The target was CheW from Thiomicrospira, an adaptor protein in bacterial chemotaxis. Its site combined a partly hydrophobic patch of strands and loops, edged by charged residues, with the N-terminal helix. All structures were modeled, and every verdict on binding was a prediction drawn from them, never a measurement.

Target sequence: MSESQAAAAEQATQDIEREIGLKGGDQDQFLTFILGDETYGIDILRVQEIRGWESPTQLPNMPGYVKGVINMRGAVVPIIDMRERFNISKPTYDESTVVIVIHVNHRAEGSEMEVQKTIGLVVDGVSDVHDVNIDQLQHSPSFGDNKAVSEEYVRGLATLEEIMVIILNIDLLANQGIFNEVKHFKRH

Starting binder, a three-helix miniprotein: QRRRSRLLIMLKIYLRKFRHFFKNFDPRGREARRAFLRAFTEAVERGDAEAAREAFDRFMRNQ

Modelled complex:
């Protein structure tokens, strides 16, 4: 392998990163998004796609927060409204409403094997991509009202410039907060 | 405005995923890596977010 080829590829990547405003470095990067009055973060390596809201195909006999499914290149992706699941805000569906399609690791009950599943999370909007020092997250305090994602699904807090960001444990949220609450998802 | 902002965020995500998947040396991926960087750079210079997405999708299909 030529060292000049590797150096050129690295320089080109850095040049693109500067042009689009993405800071480089060794830190993990998180997509920040709005849910009610708070800002949350998810590791961007778990984010497959960000879409504007479009009504999904409804499923019978599901909790209200399971809005339905969409077809993404042959895969059936359930759409979960985070505002409804956690009683955070009135579930409006307008130009700011976003579906964040993510990959989560799912371990079926009684299995040692994890499989990757894809779900869509409906949120109030997306903000940007930020660097986060995942090794120095602050512990989450108890929030005074119930207008937030439950503390058990919070990995920790990060302070980014002038805002607090709630870093989610999306595998725990998906498995215990969604899949375990809906028997259909548990069998898959 | 919101649509443009979402597209810029997706460009950041695609570039970071690309960098993550090719942190380490892999001679089998050299040509695919070059093709992605060329196509992605050209797309960003034109402001063509759909071309950038297609460049990333093509890169992933060839893995």

Each trial made substitutions in the parent, the best binder so far. Residues are the binder's unless labeled as the target's.

## Trial 1: R2P and K12L

In helix 1, R2 touched target S96, while K12 touched target L22 and V129 and formed a salt bridge with target D128. On a quick pass, the pair was predicted to be binding-neutral, so the parent stayed. P2 made no steady contact and L12 met target I20. New backbone hydrogen bonds from Y14 and K17 may have offset the lost bridge.

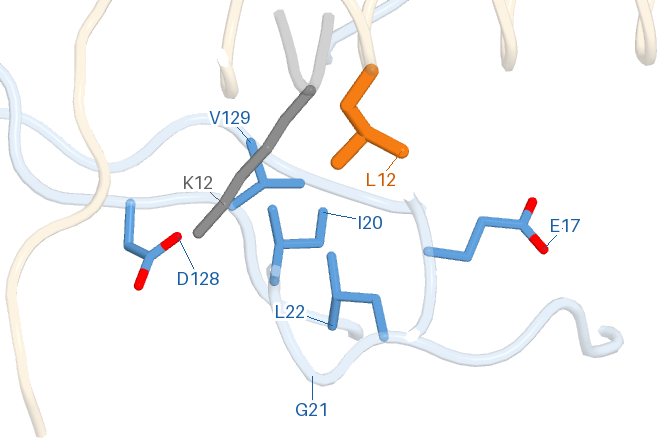
K12L near target I20 and D128, with the old side chain gray, the new one orange and target residues blue. Dashes in these pictures mark polar contacts in a single prediction; the text follows the consensus of the predictions, so the two can differ.

## Trial 2: R19L

R19, in helix 1, formed salt bridges with target E10 and E17. Binding was predicted to improve, making this the new parent. The pose shifted and L19 lay against target I20, suggesting that hydrophobic contact suited this spot better than exposed charge pairs.

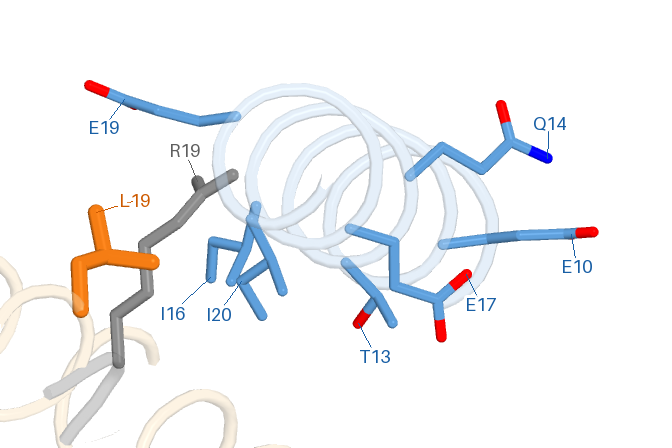
R19L near target E10, E17 and I20.

## Trial 3: R16Y and F18V

In helix 1, R16 touched target Q29, I44 and V129 and paired with target D131, while F18 grazed target I16. Against the target, the variant was predicted to perform worse than the parent and was dropped. It could not be placed reliably. Losing arginine's reach and charge, or phenylalanine's bulk, may have been responsible.

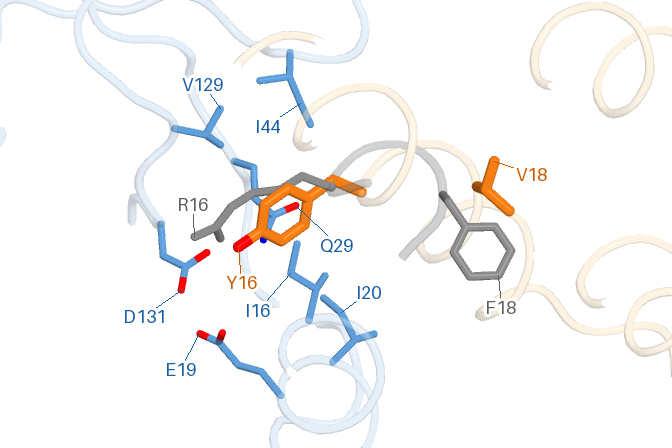
R16Y and F18V near target I16, Q29, I44 and D131.

## Trial 4: E50I and R53Y

In helix 3, E50 formed a salt bridge with target R73, and R53 touched that same arginine despite their like charges. The pair was predicted to hurt binding greatly and was discarded. No dependable pose emerged, perhaps because uncharged, bulky residues suited this charged edge poorly.

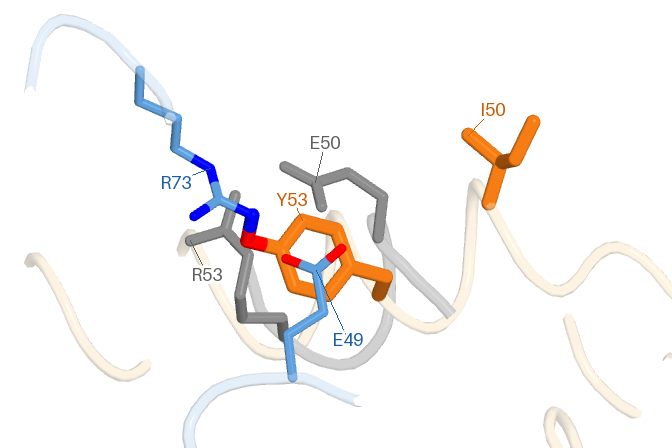
E50I and R53Y near target E49 and R73.

## Trial 5: I13V, R16H and E45D

I13, in helix 1, touched target I44 and V129, and R16 still paired with target D131. E45, in helix 2, had no steady partner. The predicted call was weaker binding, and the parent remained. V13 moved to target V47, while H16 kept arginine's other contacts but lost the salt bridge, one possible cause.

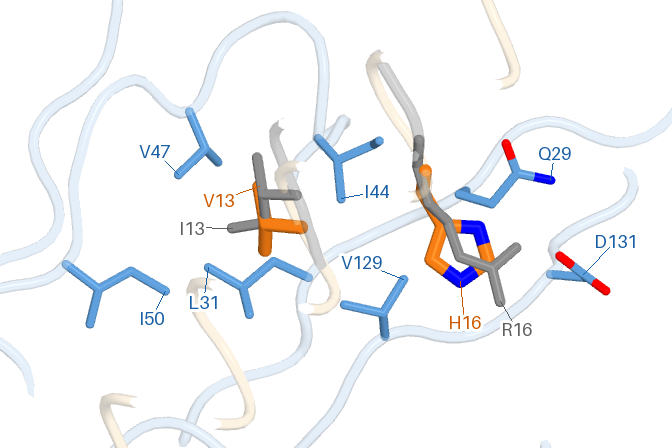
I13V and R16H near target I44, V47, V129 and D131.

## Trial 6: S5H and T41N

Neither S5 in helix 1 nor T41 in helix 2 touched the target consistently. The variant outperformed the parent in the prediction and replaced it. H5 hydrogen-bonded to the backbone of target S127, while N41 found no partner. The longer histidine plausibly helped by reaching the strand, though it was not tested alone.

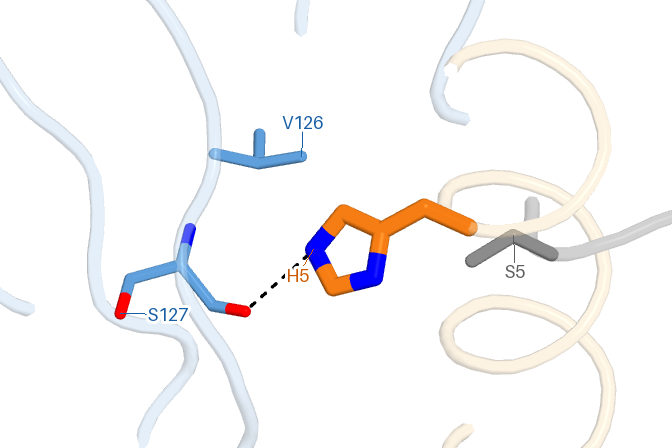
S5H near target V126 and S127.

## Trial 7: I9N and L15W

In helix 1, I9 rested against target I50 and V126, and L15 against target I16. Together, the substitutions were predicted to hurt binding severely and were rejected. The model found no trustworthy pose. A polar asparagine on a hydrophobic patch, or crowding by tryptophan, could explain this.

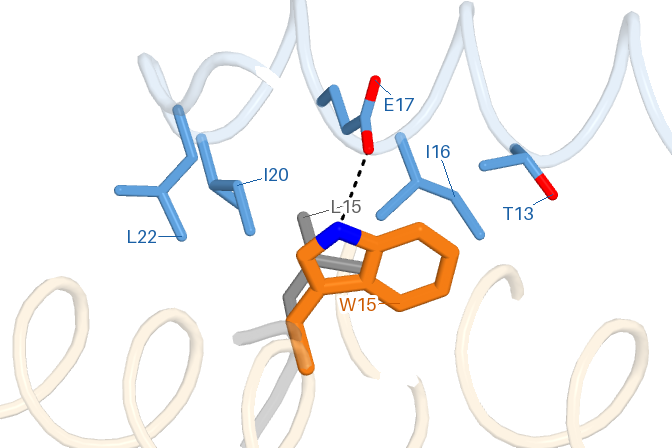
L15W near target T13, I16 and I20.

## Trial 8: R2P and D57E

R2 now touched target S96 and formed a salt bridge with target E95. D57, in helix 3, had no steady contact. The call was improved predicted binding, and both were carried forward. P2 still touched target E95, and E57 touched nothing consistently. A shifted pose brought H5 to target V126 and L15 to target I20, which may have outweighed the lost bridge.

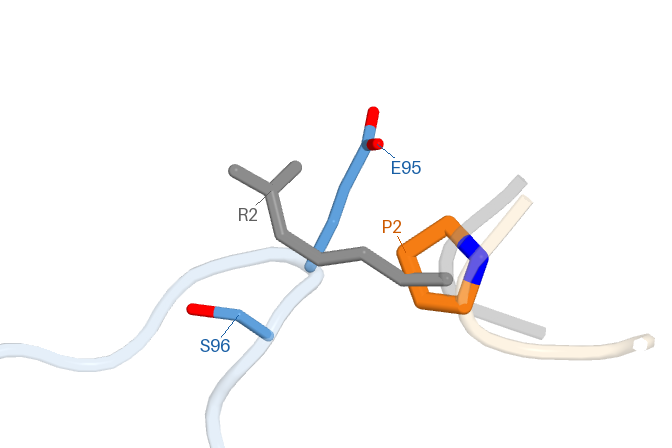
R2P near target E95 and S96.

## Trial 9: I13V and A35P

I13 touched target I44 and V47, while A35, in helix 2, lacked a steady partner. The variant was predicted to perform on par with the parent, which was retained. V13 kept the same partners and P35 gained none, so the smaller valine apparently sufficed here.

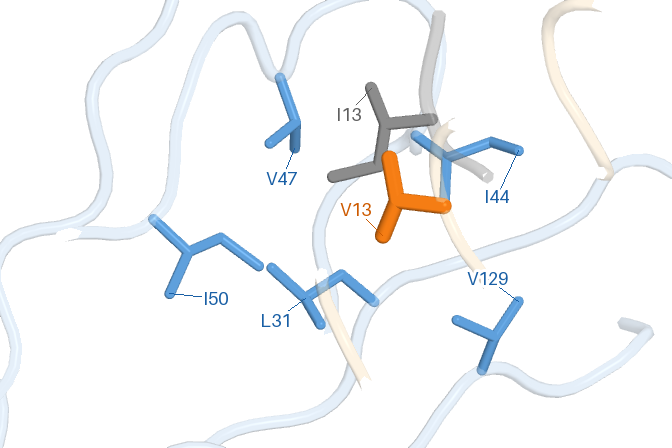
I13V near target I44 and V47.

## Trial 10: I9V and I13V

I9 lay against target I50 and V126, and I13, a turn along, against target I44 and V47. This pair was predicted to hurt binding badly and was set aside. Of those partners, V9 kept only target V126 and V13 only target I44. Shortening both may have loosened the fit in this particular parent.

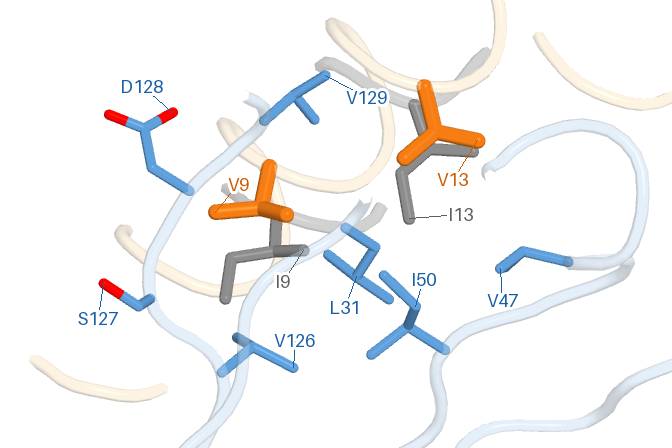
I9V and I13V near target V47, I50 and V126.

## Trial 11: I9V and D26T

I9 still touched target I50 and V126, while the loop residue D26 made no steady contact. Predicted binding improved, and the variant became the parent. V9 touched only target I50, and T26 had no partner. The contacts did not explain the gain.

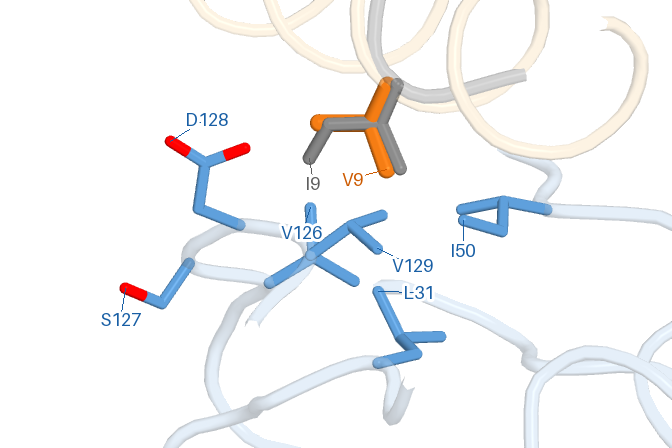
I9V near target I50 and V126.

## Trial 12: V9Y

V9 sat against target I50. The tyrosine variant was predicted to perform far worse than the parent and was abandoned. Its pose was uncertain. The large ring probably could not fit where isoleucine and valine had.

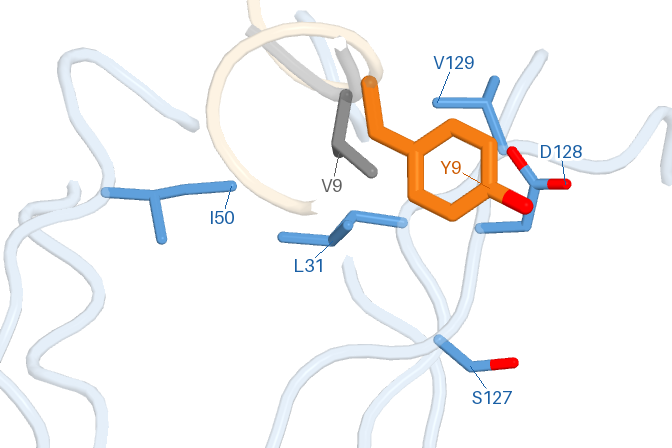
V9Y near target L31, I50 and D128, with the variant overlaid on the parent's pose.

## Trial 13: I13V, A35P and L37I

I13 now touched target L31 and I44, while A35 and L37 in helix 2 had no steady contacts. The trio was predicted to help binding and was adopted. V13 met target I44 and V47, and P35 and I37 had no partners. In the shifted pose, R6 reached target R51 and V9 reached target V126 and D128. The valine pairing from trial 10 was thus acceptable here, suggesting that its effect depended on the surrounding sequence.

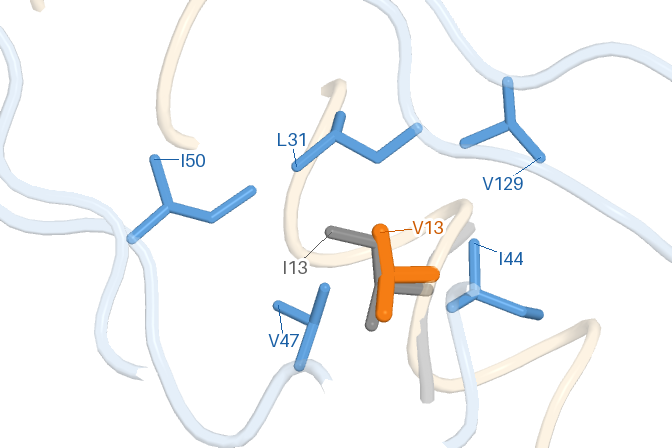
I13V near target L31, I44 and V47, with the old binder overlaid on the new pose.

## Trial 14: M10A, R34A and R38I

M10, in helix 1, touched target E49 and I50. In helix 2, R34 brushed target A9 and R38 had no steady partner. The predicted call was stronger binding, giving a new parent. A34 met target M1, and I38 covered target A8 and A9, a natural hydrophobic match. A10 kept target I50 and perhaps made room for Y14, whose hydrogen bond moved from the backbone of target Q48 to that of target I50. No substitution could be credited alone.

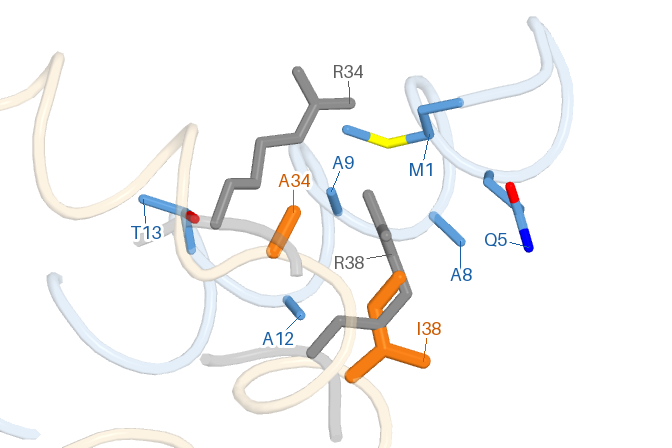
R34A and R38I near target M1, A8 and A9.

## Trial 15: K17Y and R53Y

K17, in helix 1, touched target I44 and L45 and hydrogen-bonded to the backbone of target V47. R53 formed a salt bridge with target E49. The variant fared far worse than the parent in the prediction and was not kept. No reliable pose was found, possibly because rigid rings could not reproduce these flexible, charged residues' interactions.

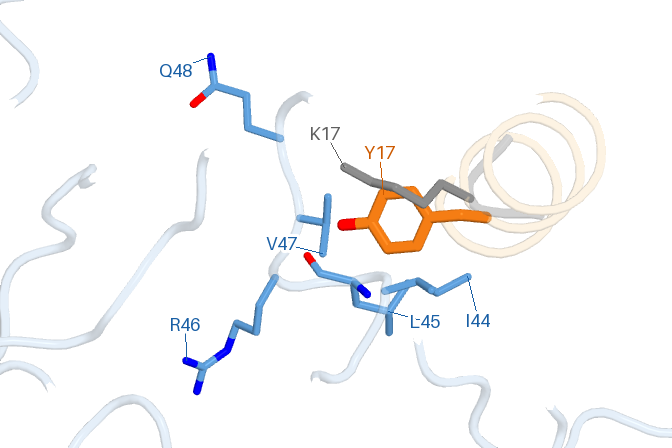
K17Y near target I44, L45 and V47, with the variant overlaid on the parent's pose.

## Trial 16: K12R, I38L and E50T

K12 paired with target D128, I38 touched target A8 and A9, and E50 sat near the like charge of target E49. The set was predicted to hurt binding, so the parent stood. R12 kept the bridge, L38 added target Q5, and T50 made no steady contact. These contacts offered no clear reason for the decline.

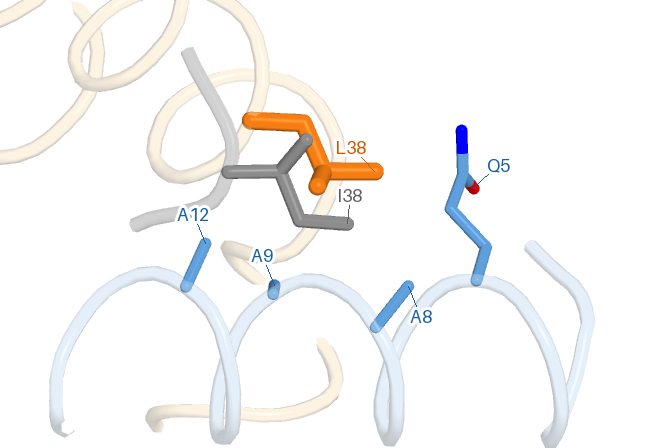
I38L near target Q5, A8 and A9.

## What the predictions favored

The best design came from trial 14. It had a confidently modeled interface and was predicted to bind far better than the start.

Final sequence: QPRRHRLLVALKVYLRKFLHFFKNFTPRGREARAPFIIAFNEAVERGDAEAAREAFERFMRNQ

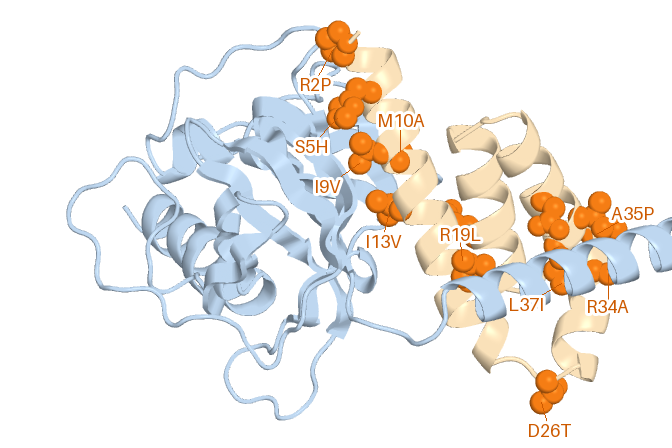
The final complex, with the target pale blue, the binder pale orange and side chains that differ from the start as orange spheres.

The predictions favored compact hydrophobic residues at binder positions 9, 10 and 13, against target I44, V47, I50 and V126. Around them, H5, Y14 and K17 hydrogen-bonded to the target's backbone, and R6 lay along target I50 to G52. The target's N-terminal helix suited nonpolar partners: leucine at 19, the clearest single gain, along with F18, F22, I37 and I38. At the rim, long side chains remained, with R16 against target Q29 and I44, and K12, R53 and E57 pairing with target D128, E49 and R73, respectively.

The clearest thing to avoid was a large ring at position 9. Asparagine there, and replacements for R16, K17, E50 or R53, also appeared only in variants predicted to bind worse, though always alongside other substitutions.